# CbiX minibinder: working notes on the acidic helix site

One glutamate on the surface of CbiX, an enzyme of cobalamin (vitamin B12) biosynthesis, met three side chains of this binder at once. The target here was the CbiX protein from Eubacteriales, possibly a single domain of it, and the binder was a 74-residue minibinder built from three helices.

Target sequence: MKAILIIAHGSKVKETDLIMESYMNALKQRHPEVKFEKCYLQLMAPLLLDAVEKLYNEGVREIKAFPFFLFNGNHIKEDIPAELDSLKERFTDLKIEFLENIGFDEKLVDVICERVGL

Starting design: QEYSRALLTARLLAERAARRLRNHPDEMPPRQRRDLERLVREYGEILARAEAGDPGAEERAAVLHDALQEVLSQ

Structure prediction before any mutation:
């Protein structure tokens, strides 16, 4: 069984989770046959371990992990890779592919243009 | 090595703290650095207690996780 794990930063601001749920609902509506899960690195549930454990207990053995970050900071470069490696040690038959973050994308330029009235 | 869930969650944050201390020591305020150093040492003590069969180690690990999360999020 395969799943897509969306990894976000997490914050003390509750609105963060409402926004993430909007993205998760949109993904599930577009691809109802795909198993999507979200998690946060900090401050909000579910945390990375919580989400990976839940997926594993549901029978998932292949995860594509997508970091929902615009920029490539210490979380992308160091923390997420190291923490995913630790989880593979606990779940030895689990395969995790760590995908590229958002970075630059022409679709984001379109969003900016729309928002500023261009 | 199979750890309890509480020990694993504390380990992930303790290792995150250790990486920042090792790789980016000048990118944090001195108070945050001192707090992370203390919490990483405390993780080592909790792990030793768990390996010795101390039944309180899991609750200590959960408390440590919350403290690490607080300091790391500053």
């Amino acid at each position: 069984m395969k799943a897509i794990l969306i990894i976000a930063h997490g914050s003390k601001v509750k609105e963060t989770d409402l926004i993430m749920e909007s993205y998760m609902n949109a993904l599930k509506q577009r691809h109802p046959e795909v198993k999507f899960e979200k998690c946060y690195l900090q401050l909000m549930a579910p945390l990375l371990l919580d989400a990976v454990e839940k997926l594993y207990n549901e029978g998932v053995r292949e995860i594509k992990a997508f970091p929902f970050f615009l920029f490539n900071g210490n979380h992308i470069k160091e923390d997420i890779p190291a923490e995913l490696d630790s989880l593979k040690e606990r779940f030895t038959d689990l395969k995790i592919e760590f995908l590229e973050n958002i970075g630059f994308d022409e679709k984001l330029v379109d969003v900016i243009c729309e928002r500023v009235g261009l | 090595q199979e750890y309890s869930r509480a020990l694993l969650t504390a380990r992930l944050l303790a290792e995150r703290a250790a990486r920042r201390l090792r790789n980016h020591p000048d990118e944090m305020p001195p108070r945050q650095r001192r707090d992370l150093e203390r919490l990483v040492r405390e993780y080592g003590e909790i792990l030793a207690r768990a390996e010795a069969g101390d039944p309180g180690a899991e609750e200590r690990a959960a408390v440590l996780h919350d403290a690490l999360q607080e300091v790391l999020s500053q």

That glutamate is E83. In the starting design, binder residues R16 and R19 formed salt bridges with it, and binder L12 packed against it. More acids lie around it on the target's helices: D50, E53, E78, D79 and E89. Between them are a greasy spot at L49 and a loop running from L41 to L47. Helix 1 of the binder covered the acids, while helix 3 reached the loop.

Everything below, structures and binding effects alike, was computed; nothing was measured at the bench, and whether any of these designs really binds is unknown. Each round changed the best design so far, called the parent.

## D50, E53 and D79

The first round combined R5N and R20V, both on helix 1. In the parent, R5 formed salt bridges with target D50 and E53, and R20 formed one with D79. Here's my read on R5N with R20V: probably a large loss in affinity. The starting design stayed the parent. The model gave no reliable placement for either new side chain, so there were no new contacts to read. The likely reason is that both changes removed a positive charge facing target acids, though the round can't say which mattered more.

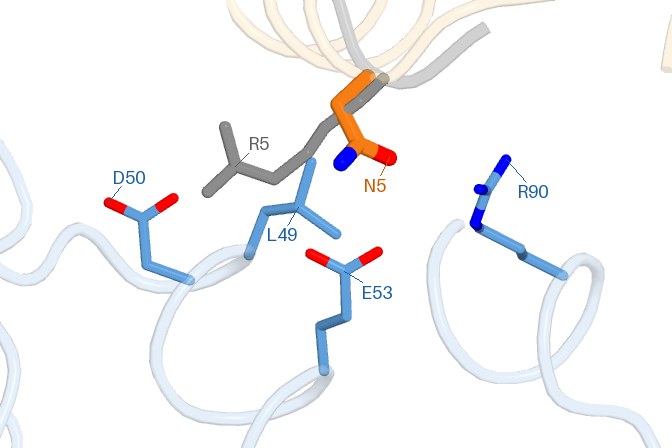
R5N, with the old side chain in gray, the new one in orange and target residues L49, D50, E53 and R90 in blue, the variant laid onto the earlier design's pose. Dashes in these pictures mark polar contacts in a single prediction; the text goes by what most predictions agree on, which may be fewer bonds.

## L49 and the L41 to L47 loop

The next round paired L8F with R49G. L8, on helix 1, packed against target L49 and R90; R49, on helix 2, had no steady contact with the target. What happens to binding with this pair is that it goes up, by prediction, and both changes were carried into the new parent. F8 kept L49 and R90 and added S86 and L87, while G49 touched nothing. The larger aromatic ring probably helped by covering more of the target, although R49G came along and its share is unknown.

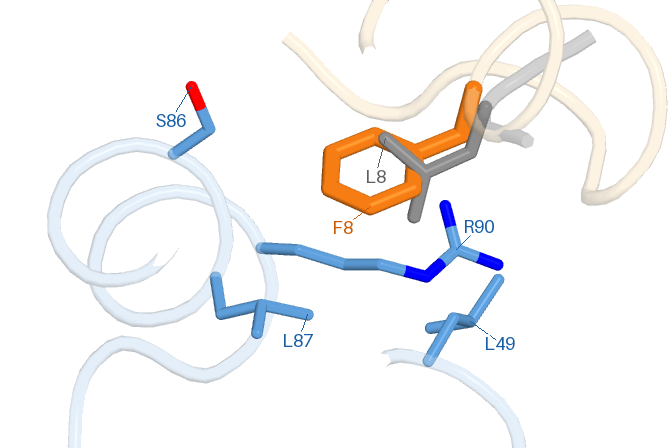
L8F beside target residues L49, S86, L87 and R90.

Q69M came next, on helix 3. Q69 made only faint contact with target Q42, L43 and L47. Swapped into the parent, the Q69M change was predicted to boost binding to the target, and it was kept. M69 packed properly against Q42 and L47. A likely reason is that methionine's nonpolar side chain suits the greasy side of this loop better than a polar amide.

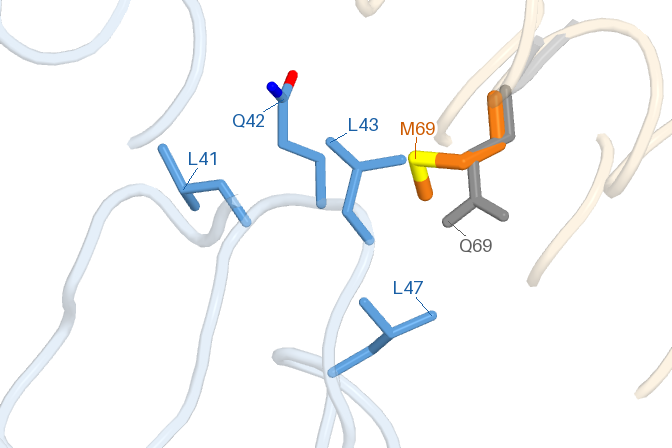
Q69M beside target residues L41, Q42, L43 and L47.

## D79, E83 and S86

R16D changed a central position of helix 1. R16 packed on target D79, formed a salt bridge with E83, and used its side chain to hydrogen-bond the backbone of L41. Flagging R16D: probably far looser than the parent, which was left as it was. D16 could not be placed with any confidence. The inferred problem is charge, since an aspartate here would put a negative group among the target's own acids.

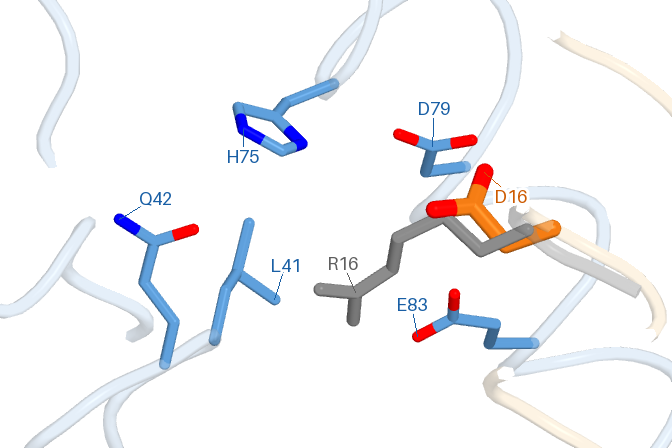
R16D near target residues L41, Q42, H75, D79 and E83, the variant laid onto the earlier design's pose.

Another round joined L12Q on helix 1 with L72K on helix 3. L12 packed on target E83, and L72 only grazed Q42. Variant L12Q with L72K, scored against the target: a large predicted loss in affinity, so neither was kept. The model settled on no trustworthy position for Q12 or K72. Both changes swapped a nonpolar side chain for a polar or charged one, which may be the cause, but they weren't tested apart.

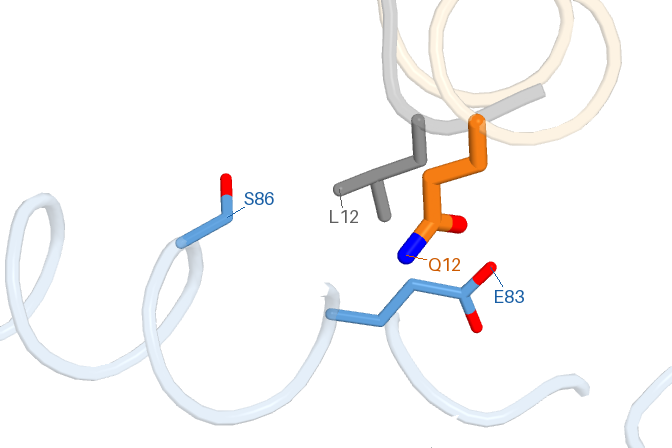
L12Q beside target residues E83 and S86.

E15Y and R16A were then tried together, one turn of attention away from each other on helix 1. E15 had slight contact with target S86, while R16 held the D79, E83 and L41 contacts already described. Here's my read on the pair: probably a large loss in affinity, and the parent did not change. Neither Y15 nor A16 had a dependable modelled position. Alanine is small and uncharged, so it could not replace the salt bridge to E83; that probably contributed, with E15Y's part unresolved.

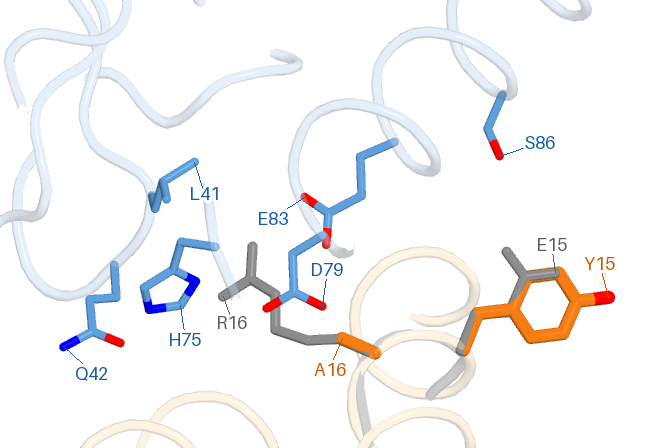
R16A and E15Y near target residues L41, Q42, H75, D79, E83 and S86, the variant laid onto the earlier design's pose.

## L49, L43 and the R90 end

T9A on helix 1 was combined with S73T on helix 3. T9 packed on target L49, and S73 packed on L43. What happens to binding with these two is that it is expected to go up, and both joined the parent. A9 kept only a light touch on L49, whereas T73 held L43 and also reached Q42. Threonine's extra bulk may have helped at the loop, but the round doesn't separate it from T9A.

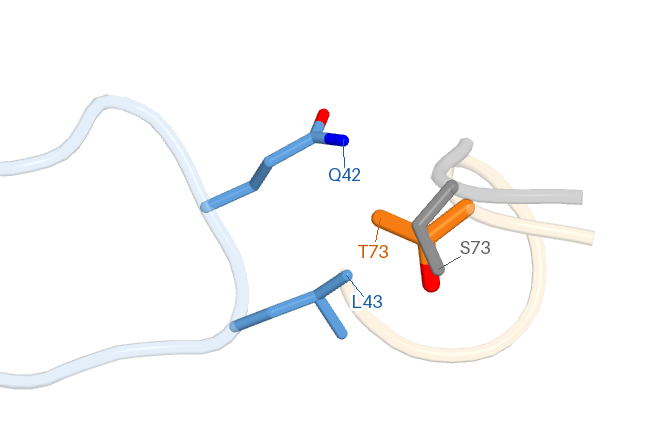
S73T beside target residues Q42 and L43.

R5E returned to the position facing D50 and E53. In the parent, R5 formed salt bridges with both acids and packed on L49. Swapped into the parent, the R5E change was predicted to impair binding severely, and it was dropped. E5 packed on E53 but sat close to both acids with the same negative charge. Repulsion in place of attraction is the probable reason, and here no second change clouds the picture.

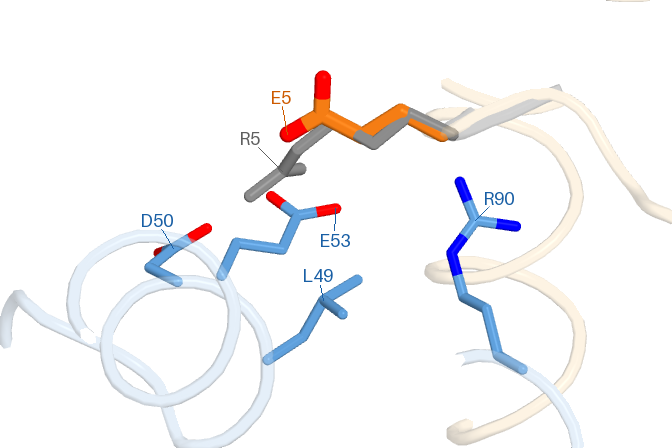
R5E beside target residues L49, D50, E53 and R90.

Y3P changed the loop ahead of helix 1, where the backbone of Y3 hydrogen-bonded target R90. Flagging Y3P: probably indistinguishable from the parent, which stayed in place. The backbone of P3 made the same hydrogen bond. That fits the result, since the tyrosine side chain had no listed contact to lose.

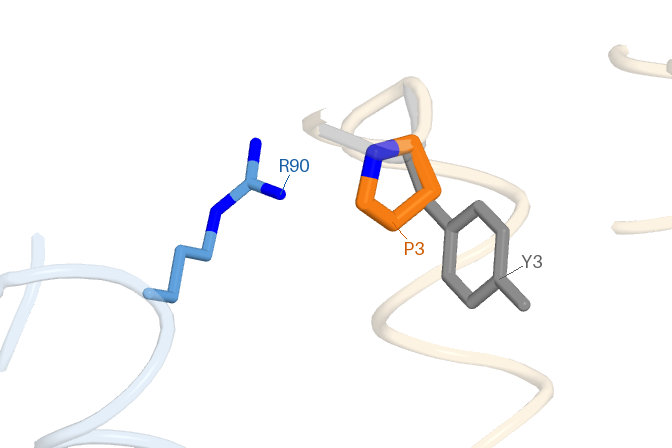
Y3P beside target residue R90.

## The E78 to S86 face

R19V tested another helix 1 arginine. R19 formed salt bridges with target D79 and E83 and packed on D79 and A82. Variant R19V, scored against the target: a predicted loss in affinity, and R19 was retained. V19 packed on E78 instead. Elsewhere, binder L12 gained packing on L49 and E15 gained a hydrogen bond to S86, but these evidently did not make up the difference. Losing a positive charge between two acids is the likely cause.

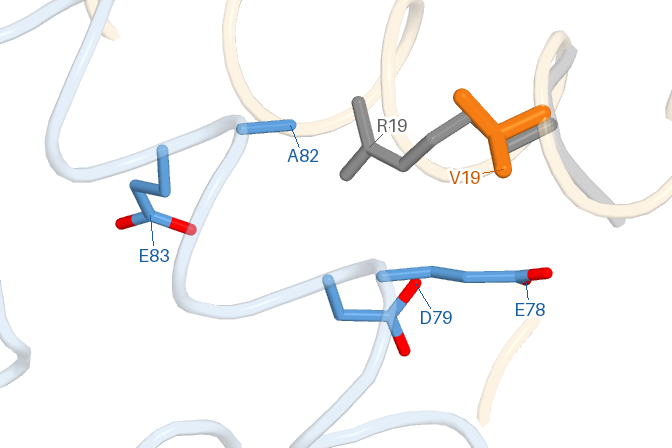
R19V beside target residues E78, D79, A82 and E83.

E15K and R16M followed as a pair. E15 lightly touched S86, and R16 had its usual contacts with D79, E83 and the backbone of L41. Here's my read on E15K with R16M: probably a large loss in affinity, with no update to the parent. The modelled interface was too uncertain to assign contacts to K15 or M16. Methionine has length but no charge, so the loss of R16's positive group is again a reasonable suspect, even with a lysine added next door.

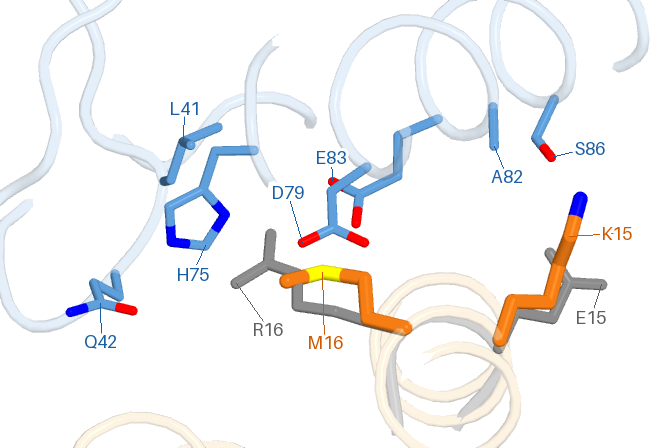
R16M and E15K near target residues L41, Q42, H75, D79, A82, E83 and S86, the variant laid onto the earlier design's pose.

## D50, R90 and N74

R5E appeared again, this time with E27M in the loop after helix 1. R5 held D50 and E53 and packed on L49; E27 brushed target N74. What happens to binding with this pair is that it goes down sharply, by prediction, and the parent was unchanged. E5 again lay near D50 and E53 with matching charge, and M27 had no steady contact. The charge clash probably dominated, as R5E alone had given a similarly large loss.

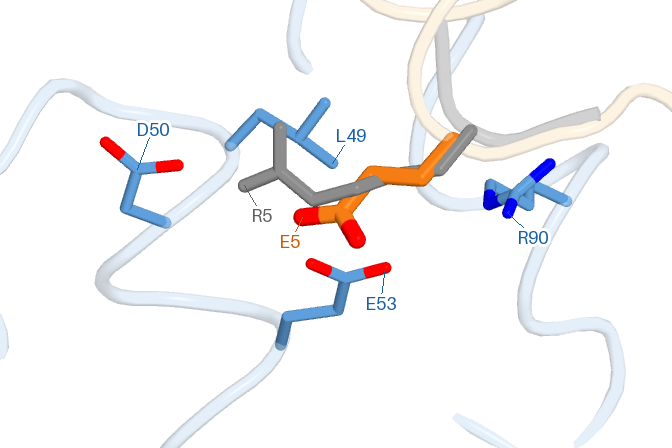
R5E beside target residues L49, D50, E53 and R90.

Y3P also came back, joined by E27Q. Y3 offered its backbone hydrogen bond to R90, and E27 its slight contact with N74. Swapped into the parent, the two changes were not expected to alter binding, and they were not adopted. P3 now only skimmed R90, and Q27 touched N74 as weakly as before. Both old contacts were small, which may be why little changed.

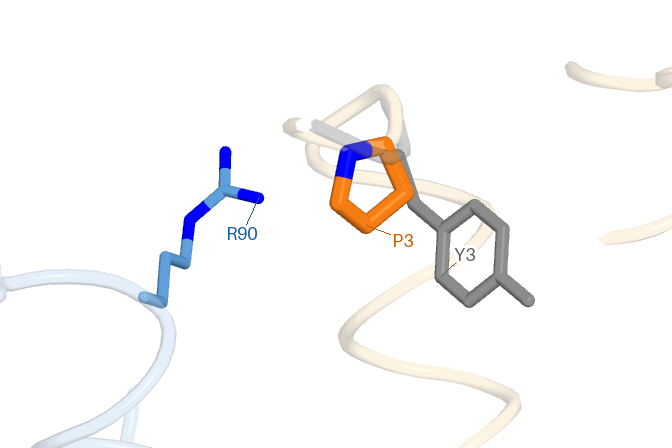
Y3P beside target residue R90.

F8L was paired with E27R. F8 packed on target L49, S86, L87 and R90, and E27 grazed N74. Flagging F8L with E27R: probably looser than the parent, so F8 remained. L8 kept L49 and R90 but lost S86 and L87, while R27 still made only faint contact with N74. The smaller, non-aromatic side chain probably covered too little, though E27R's effect was not isolated.

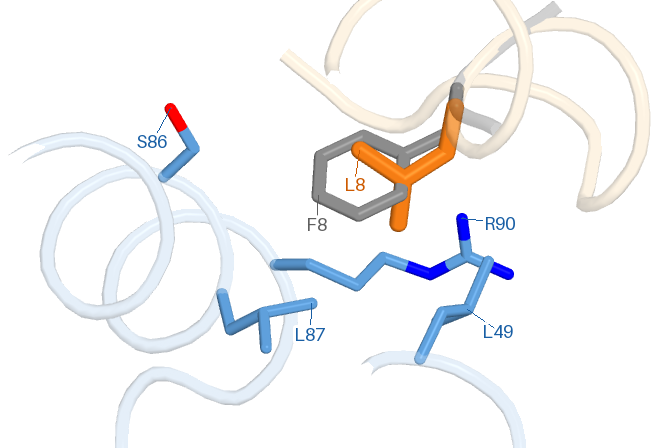
F8L beside target residues L49, S86, L87 and R90.

## The Q42 loop and the E83 to E89 side

D66P and M69W both changed helix 3. D66 had no steady target contact; M69 packed on Q42 and L47. Variant D66P with M69W, scored against the target: a predicted loss in affinity, and M69 was kept. W69 packed on the same two residues and P66 touched nothing, so the contacts don't explain the drop. Proline sits poorly inside a helix, which is one possibility, but the tryptophan can't be cleared either.

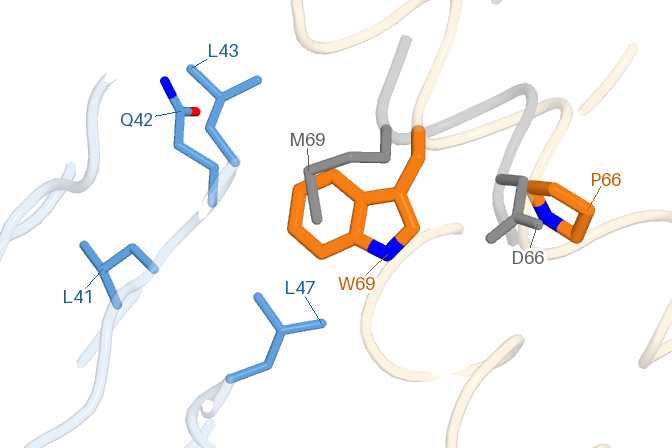
M69W and D66P near target residues L41, Q42, L43 and L47.

R11Q and L12E changed neighbors on helix 1. R11 formed a salt bridge with target E89, and L12 packed on E83. Here's my read on R11Q with L12E: probably a large loss in affinity, and the parent held. Q11 had no steady contact, while E12 hydrogen-bonded S86 but crowded E83 with like charge. One favorable charge pairing went and an unfavorable one arrived, a plausible joint cause.

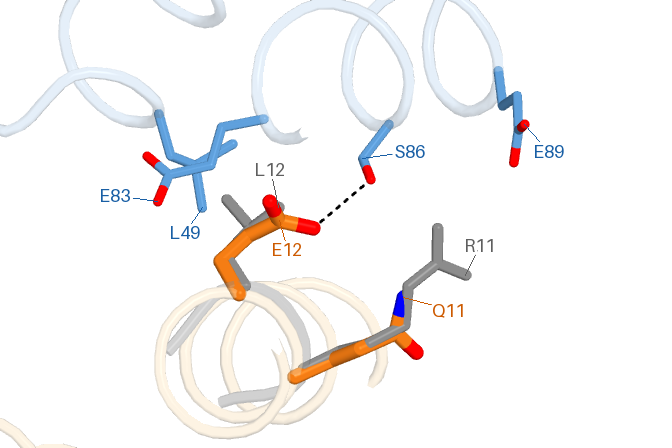
L12E and R11Q near target residues L49, E83, S86 and E89.

## Where helix 1 ends

R22K swapped one positive residue for another near the end of helix 1, at a position with no steady target contact. What happens to binding with R22K is that it stays put, by prediction, and R22 was left in the parent. K22 made no steady contact either, which fits the flat result.

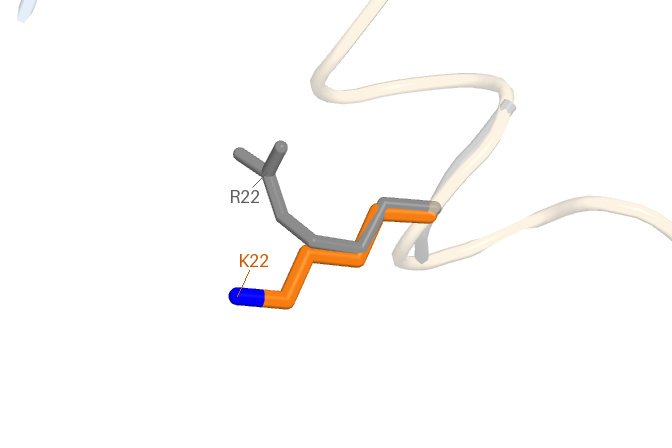
R22K, with no target residue close enough to be drawn.

M28L changed the loop after helix 1, where M28 had no steady contact with the target. Swapped into the parent, the M28L change was not predicted to alter binding, and it was not carried forward. L28 also stayed clear of the target, and one nonpolar side chain had simply replaced another.

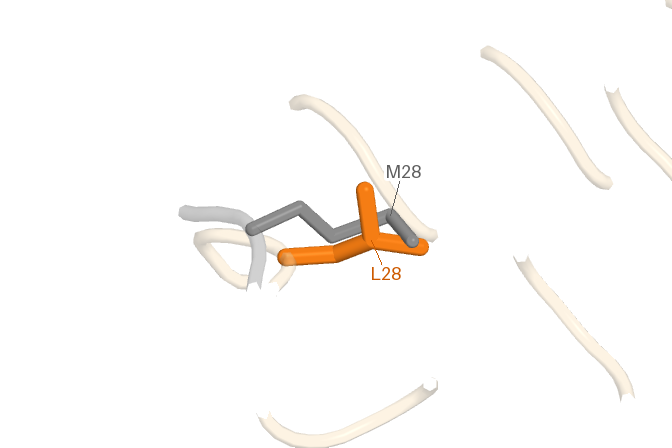
M28L, with no target residue close enough to be drawn.

The best design overall was therefore the parent set by T9A with S73T, which also carried L8F, R49G and Q69M. It was predicted to bind far better than the starting design.

Final design: QEYSRALFAARLLAERAARRLRNHPDEMPPRQRRDLERLVREYGEILAGAEAGDPGAEERAAVLHDALMEVLTQ

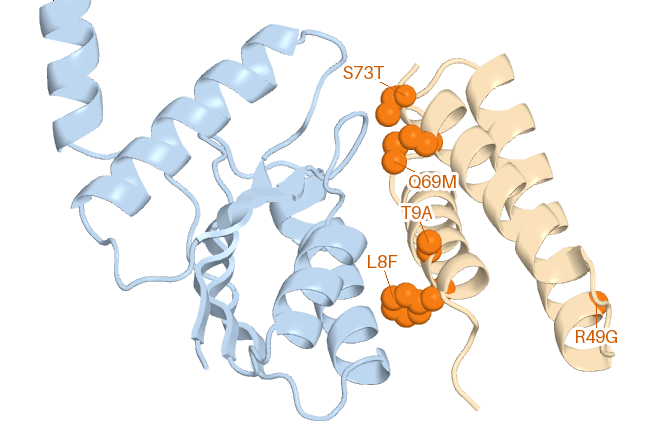
The whole final complex, with the target in pale blue, the binder in pale orange and the side chains that differ from the start as orange spheres.

## What this site wants from a binder

The predictions favor a helix that presents positive charge to the target's acids. R5 facing D50 and E53 has the clearest support, because reversing its charge alone was costly. At R16, near D79 and E83, aspartate alone was also very costly, and alanine and methionine fared as badly in company with changes at E15. R19 mattered too, with a smaller predicted loss for valine. R11 by E89 and R20 by D79 look useful, but each was changed only alongside another contact residue.

Between the charges, the site favors nonpolar side chains. Phenylalanine at position 8 looks better than leucine over L49, S86, L87 and R90, though other changes came with both swaps. Leucine at position 12 seems worth keeping beside E83, with the same caution. On the loop, methionine at position 69 was favored over glutamine, and threonine at 73 is promising but not proven by itself. H24, which contacts N74 and E78, was never varied.

The thing to avoid is negative charge facing D50, E53, D79 or E83. Extra size is no sure gain either, as the round with tryptophan at 69 showed without settling the cause. Positions 3, 22 and 28 tolerated the few changes tried, so they offer room for other needs but little expected gain in binding.